The target, a DUF1284 domain-containing protein from Caldicellulosiruptor: MNRNKVPIILRAHHLLCFLGFRGLGYSKEFVENFKSIYKRVYLGNSYIKVVSFPDKICRCCPNLTAAGCRFEDKVKMYDEKVIELLKVYGLSDLEDVLPSEAYSALKKALPQQLESICRTCEWFALGFCRESFYRKDLWKNG

The starting design, a 65-residue minibinder: MSPGEKRAYTRELNALERKNRSNARIRALVRFGRKIIALPSASGESNADQVELVLSHIYELEAQQ

This is the structural model for those sequences.
């Protein structure tokens, strides 16, 4: 698609992380950056390119190294599972996606499917993501 | 974050964990708070706001018990 705006690069599992965001993060710098992207993507519905490698959110993360995320194998698997759900529910072009299209597709998944993607995340036990997966009526996009 | 602030926050988190041993979400929030306290800060930056937010979530969960 030929447009004047370049889409925001977003690794796929961050779509789910926006659902659980409650202002918490590794540091003030991380949270400010995360919140900026959250506002543009989740709230502002800016076009994204969905990827399975480190994005701008990752660049302020203390787990990022020169070779990628310290947990890259694990988080890449989360990305791949999210991408597969998007494709299963009708979103095959990931180069130029409205977040609302992505969240509409993810709403079609069972909450248990979304939960199974993130169950090994170190933040999952906090419960905010699970609350959101089971309360799709409260999602602010889609 | 100053060493004194770290000690004070750690004491508060430890007390909340002891009080709420049966609440898995509170225990997870305590662990998250400890991680934030342990992370190095950028020059002139403080993670105290993040620890305060963790504490507020813990107190909210206590009120729901």
């Amino acid at each position: 698609m030929n447009r004047n705006k370049v889409p925001i690069i977003l690794r796929a599992h961050h779509l789910l992380c926006f659902l659980g965001f409650r202002g918490l993060g590794y540091s003030k710098e991380f949270v400010e950056n995360f919140k900026s992207i959250y506002k543009r993507v989740y709230l502002g519905n800016s076009y994204i390119k969905v990827v399975s490698f480190p994005d701008k959110i990752c660049r302020c993360c203390p787990n990022l190294t020169a070779a990628g995320c310290r947990f890259e194998d694990k988080v890449k698997m989360y990305d791949e599972k999210v991408i597969e759900l998007l494709k299963v529910y009708g979103l095959s072009d990931l180069e130029d996606v409205l977040p609302s299209e992505a969240y509409s597709a993810l709403k079609k998944a069972l909450p248990q499917q979304l939960e199974s993607i993130c169950r090994t995340c170190e933040w999952f036990a906090l419960g905010f993501c699970r609350e959101s997966f089971y309360r799709k009526d409260l999602w602010k996009n889609g | 974050m100053s060493p004194g602030e770290k000690r004070a926050y750690t004491r508060e988190l430890n007390a909340l964990e002891r009080k709420n041993r049966s609440n898995a979400r509170i225990r997870a929030l305590v662990r998250f708070g400890r991680k934030i306290i342990a992370l190095p800060s950028a020059s002139g930056e403080s993670n105290a706001d993040q620890v305060e937010l963790v504490l507020s979530h813990i107190y909210e969960l206590e009120a729901q018990q």

The site comprised target residues R22 to V31 and E122 to E131, along with P62. The binder's second helix spanned both stretches, its third helix lay over target G23, L24 and F128, and the connecting loop reached target S27 and K28. All structures, and all gains or losses in binding, were computed rather than measured.

Trial 1 made F32M in the second helix, where phenylalanine had rested against target L24, G25 and W123. The edit rendered the binder more potent in the prediction, and the variant became the current lead. Methionine lay against target E122 and W123, while binder S43 gained hydrogen bonds to target E29 and binder K35 left target W123. A flexible, unbranched nonpolar chain may have fitted better than a rigid ring.

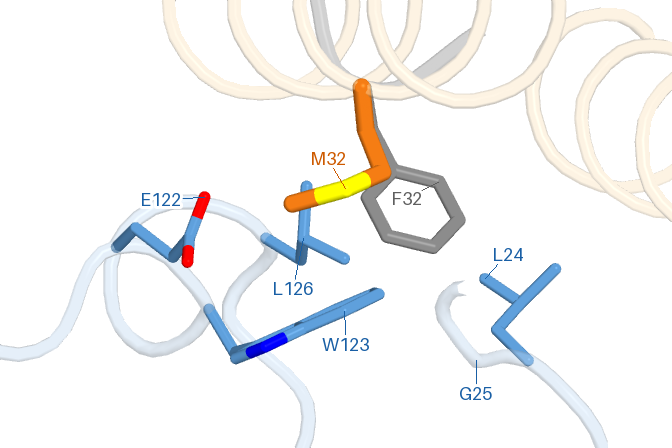
F32M beside target L24, E122 and W123, with the old side chain gray, the new one orange and target residues blue. Each close-up shows one of several predicted models, with close polar atoms joined by dashes; the text goes by what most predictions agree on, which may be fewer bonds.

Trial 2 made R25W in the second helix. Arginine had touched target L126 and G127, hydrogen-bonded to the L126 backbone and formed a salt bridge with target E131. Predicted binding was far weaker than for the current lead. No reliable pose emerged, perhaps because tryptophan lacked arginine's charge and slender reach.

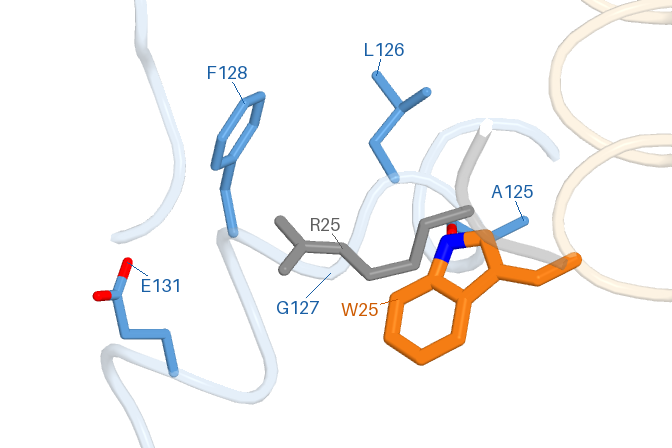
R25W beside target L126, G127 and E131.

Trial 3, K35V, replaced the second-helix lysine that paired with target E122. The computed outcome was a steep decline. The binder could not be placed with confidence; valine cannot form that salt bridge and may also have destabilized the helix.

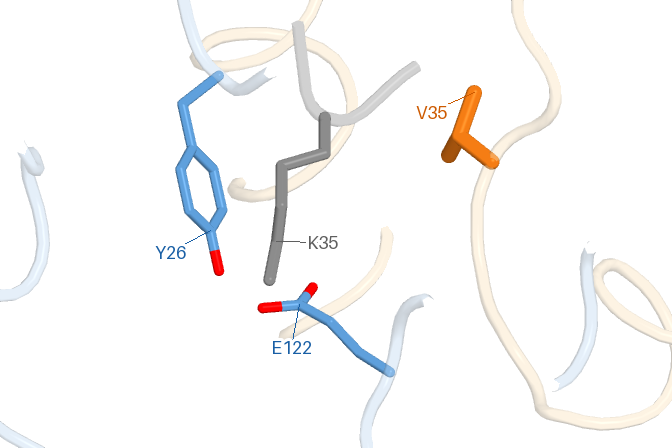
K35V, overlaid on the earlier pose, near target Y26 and E122.

Trial 4 combined M32I, against target E122 and W123, with A42N, at the end of the second helix grazing target E29. Together they greatly weakened predicted binding. No convincing complex formed. Isoleucine's branching may have fitted poorly, but neither edit was tested alone.

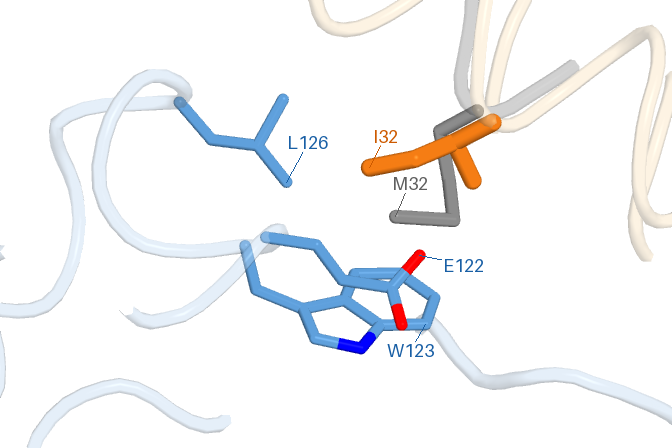
M32I beside target E122, W123 and L126.

Trial 5 made A42P, replacing the alanine that brushed target E29. Once it was introduced, the modelled interaction persisted essentially unaltered, and the current lead was kept. Proline made the same glancing contact, though binder Q50 left target S27. The helix end apparently tolerated a constrained backbone.

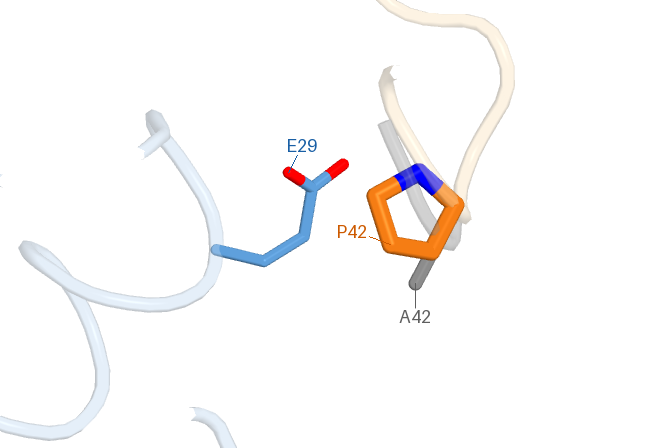
A42P near target E29.

Trial 6 made Q50F in the third helix, where glutamine had hydrogen-bonded to the backbones of target G23 and G25 and touched target S27 and V31. This rendered the binder far less potent in the prediction. Its placement became uncertain, plausibly because a bulky ring could not supply those hydrogen bonds.

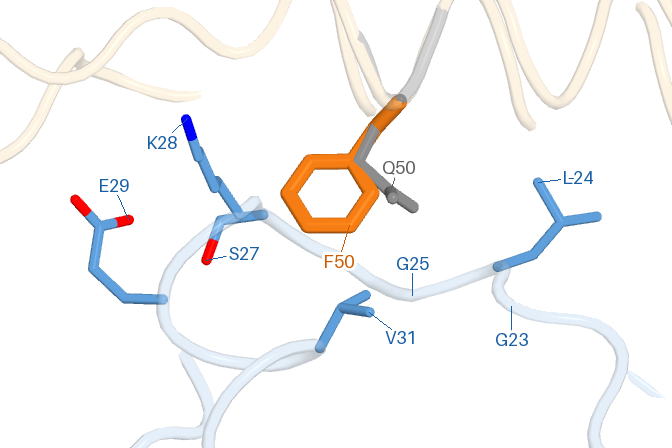
Q50F, overlaid on the earlier pose, near target G23, G25, S27 and V31.

Trial 7 paired S43P, at the end of the second helix, with E45P in the loop. Serine had hydrogen-bonded to target E29; glutamate had formed a salt bridge with target K28 while lying near the like-charged E29. Computed binding seemed much weaker than for the current lead. No dependable pose remained. Two prolines probably sacrificed those polar bonds and distorted the turn.

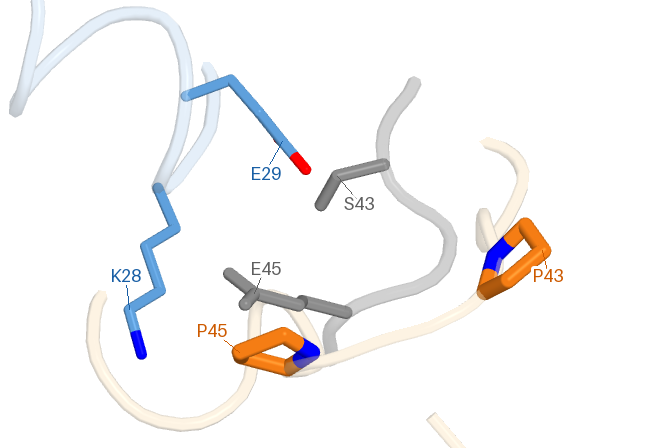
S43P and E45P, overlaid on the earlier pose, near target K28 and E29.

Trial 8 brought R25M, at the salt bridge to target E131, and L53I, where the third helix covered target G23 and L24. The predicted outcome was a large decline. The complex was unresolved, and either the lost charge or the altered branching could have been responsible.

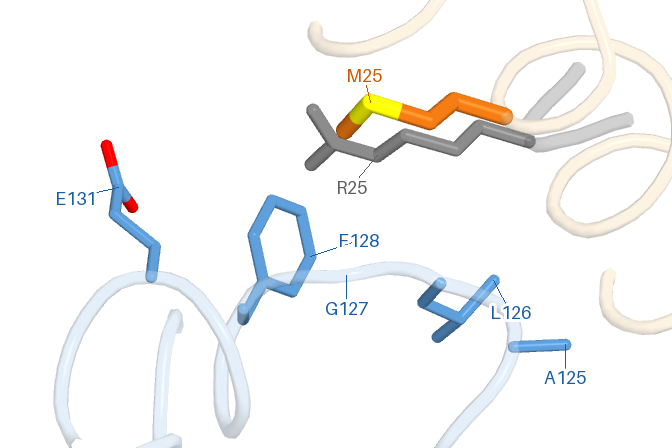
R25M beside target L126, G127 and E131.

Trial 9 combined S41N, at a second-helix serine hydrogen-bonded to target E29, with H57Q, at a third-helix histidine touching target L24 and F128. The pair sharply weakened modelled binding. No trustworthy pose was found. Losing a ring beside those nonpolar residues was one possible cause, inseparable from the serine edit.

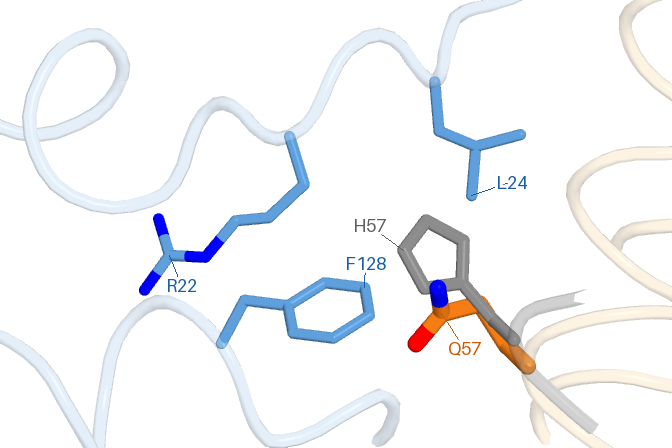
H57Q beside target R22, L24 and F128.

Trial 10 made A28R, where the second helix met target A125. With arginine introduced, the predicted interaction weakened greatly. The binder had no clear placement, suggesting too little room for a long, charged side chain.

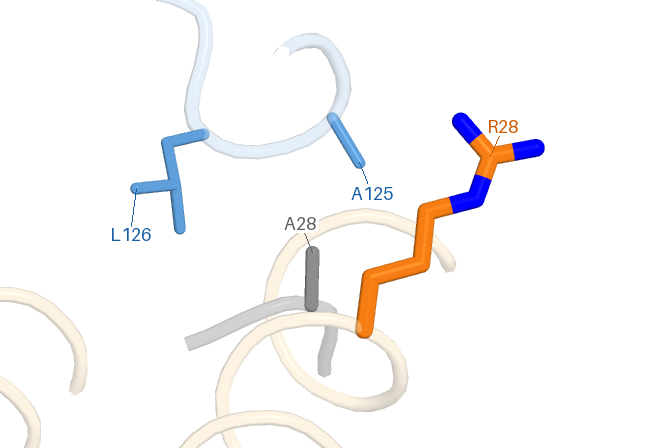
A28R beside target A125 and L126.

Trial 11 joined L29E, at a second-helix leucine against target L126, with H57V, facing target L24 and F128. These rendered the binder far less potent by computation. No firm pose emerged. Burying a carboxylate against leucine was probably costly, and valine may have covered less surface than histidine.

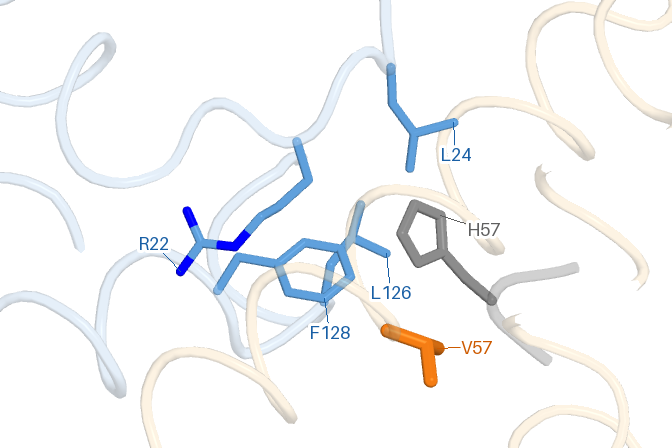
H57V, overlaid on the earlier pose, near target L24 and F128.

Trial 12 made R25Q, at the arginine contacting target L126, G127 and E131, and L39Q, at a second-helix leucine touching target Y26 and P62. Predicted binding strength was lower than for the current lead. Binder Q25 kept its hydrogen bond and packing with target L126 but lost the other two partners, and binder Q39 retained only target P62. Binder S43 and Q50 also lost some packing. The missing salt bridge and reduced nonpolar contact may both have mattered.

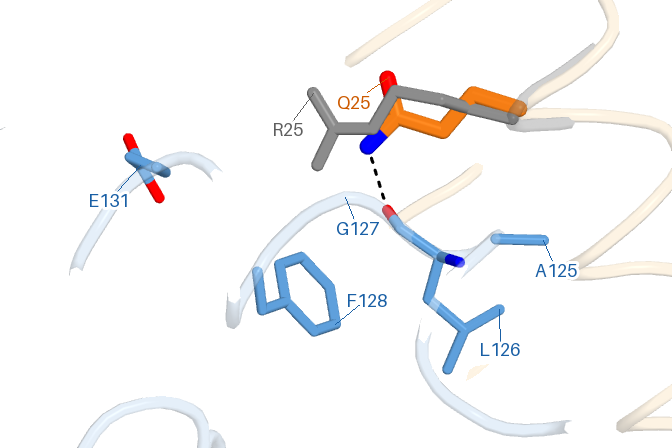
R25Q beside target L126, G127 and E131.

Trial 13 made N47S and H57Y. The loop asparagine had touched target S27 and hydrogen-bonded to the target K28 backbone; histidine had lain against target L24 and F128. The computed outcome was an improvement, and both edits entered the current lead. Tyrosine kept histidine's partners and added packing and a backbone hydrogen bond with target R22. Serine made no lasting contact, binder S43 and Q50 lost some packing, and binder E45 no longer sat near target E29. The longer, hydroxyl-tipped ring was the likelier contributor, though it was not isolated.

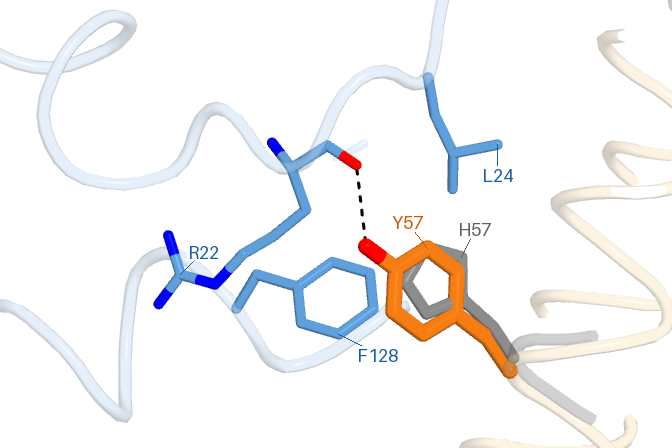
H57Y beside target R22, L24 and F128.

Trial 14 made A42G at the alanine skimming target E29. The edit weakened predicted binding. Glycine held no steady contact, but so small a loss explained little; a looser backbone than alanine or proline allowed may have frayed the helix end.

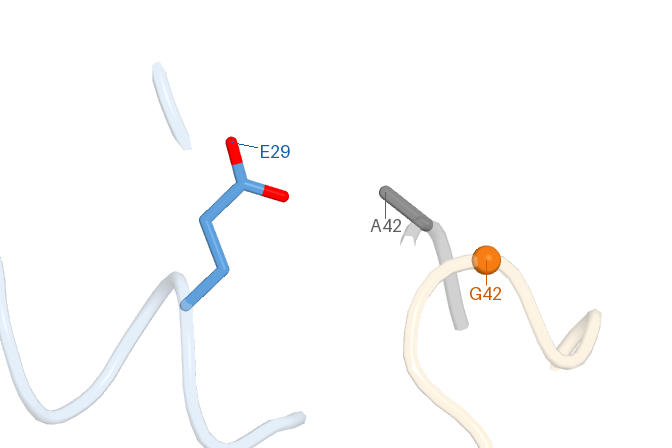
A42G near target E29.

Trial 15 combined R25Q, facing target L126, G127 and E131, with S46Q, at a loop serine just reaching target K28. Once they were introduced, the modelled interaction weakened severely. Binder Q46 settled against target K28, while binder Q25 again held only target L126. The lost salt bridge was a likely cause, although the loop edit may have added its own cost.

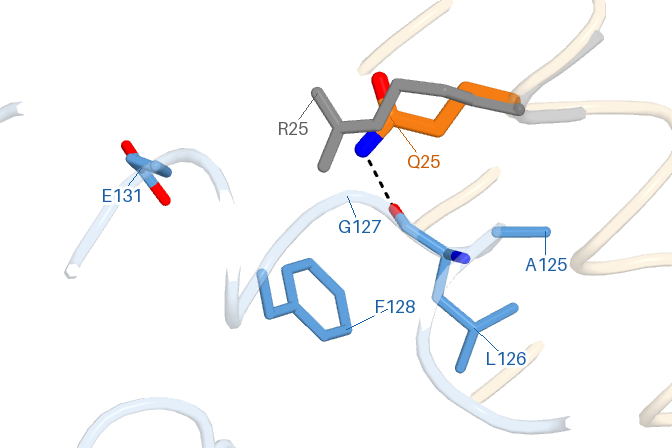
R25Q with target L126, F128 and E131.

Trial 16 made N14D in the first helix and P40A in the second, where neither residue had steadily touched the target. They rendered the binder more potent in the prediction, and both joined the current lead. Neither new residue made lasting contact, but binder L39 gained packing with target P62, binder S47 hydrogen-bonded to the target K28 backbone, and binder E45 again approached target E29. The effect seemed indirect, perhaps through a more regular helix without proline, but the two edits were not separated.

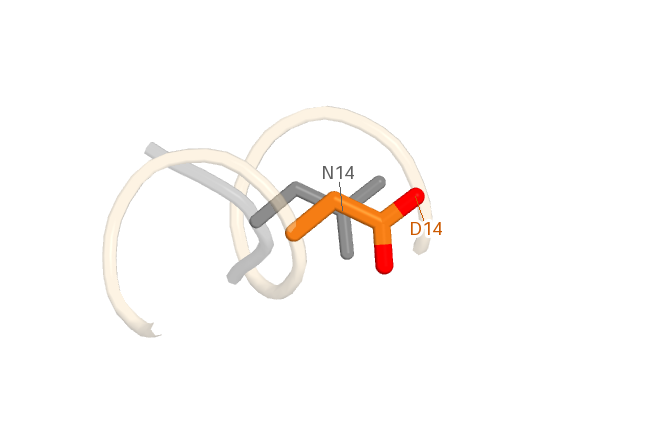
N14D, with no target residue close enough to be drawn.

Trial 17 made I36W and L39Y in the second helix, where both residues had touched target Y26 and the leucine also target P62. Predicted binding strength fell far below that of the current lead. Tryptophan spread over target Y26, S27 and K28, while tyrosine only grazed Y26, and binder M32, K35 and S47 each lost a contact. The two large rings may have wedged the surfaces apart.

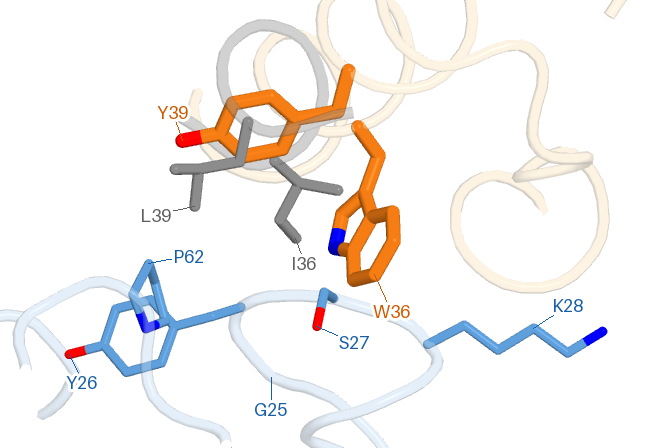
I36W and L39Y beside target Y26, S27, K28 and P62.

Trial 18 paired R25L, at the salt bridge to target E131, with M32E, against target E122 and W123. The computed outcome was a large decline. No credible pose remained. Removing a positive charge and adding a negative one probably suited this acidic stretch poorly.

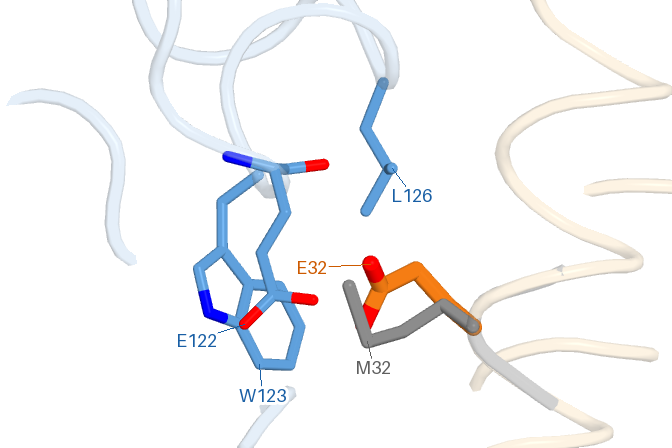
M32E, overlaid on the earlier pose, near target E122 and W123.

Trial 19 combined L29E, against target L126, with Q50R, at the glutamine that bonded to the target G23 and G25 backbones and touched target V31. The edits greatly weakened predicted binding. The binder could not be reliably positioned, possibly because charges had entered both a nonpolar contact and a close-fitting polar one.

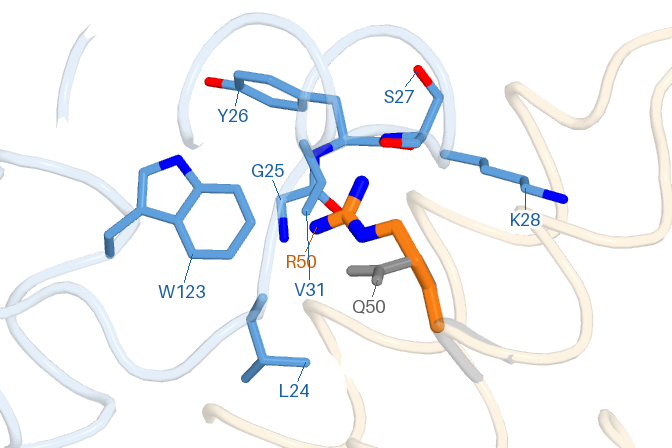
Q50R, overlaid on the earlier pose, near target G25, S27 and V31.

The best design carried F32M, N47S, H57Y, N14D and P40A, had a confidently modelled interface, and was predicted to bind far better than the start: MSPGEKRAYTRELDALERKNRSNARIRALVRMGRKIIALASASGESSADQVELVLSYIYELEAQQ

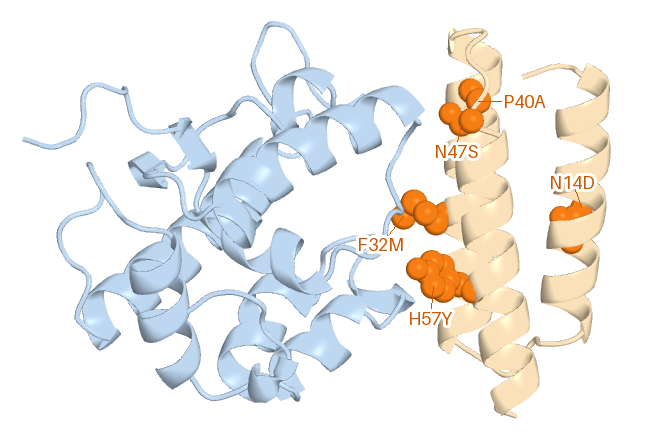
The final complex, with the target pale blue, the binder pale orange and side chains that differ from the start as orange spheres.

Against this target, the predictions favored a second helix with positive charges at R25 and K35, paired with target E131 and E122. Around them, they favored a small A28 and a nonpolar L29 at target A125 and L126, a flexible M32 at target W123, and aliphatic I36 and L39 at target Y26. On the third helix, they favored Q50 bonding to the target G23 and G25 backbones, L53 over target L24, and Y57 spanning target R22, L24 and F128. The preferences at binder positions 29, 36, 39, 53 and 57 rested on paired edits and were less certain. The predictions disfavored removing either positive charge, adding bulk at binder 28 or 50, or placing glycine at 42. In combined edits, they also disfavored acids at binder 29 or 32, large rings at 36 and 39, and prolines at 43 and 45.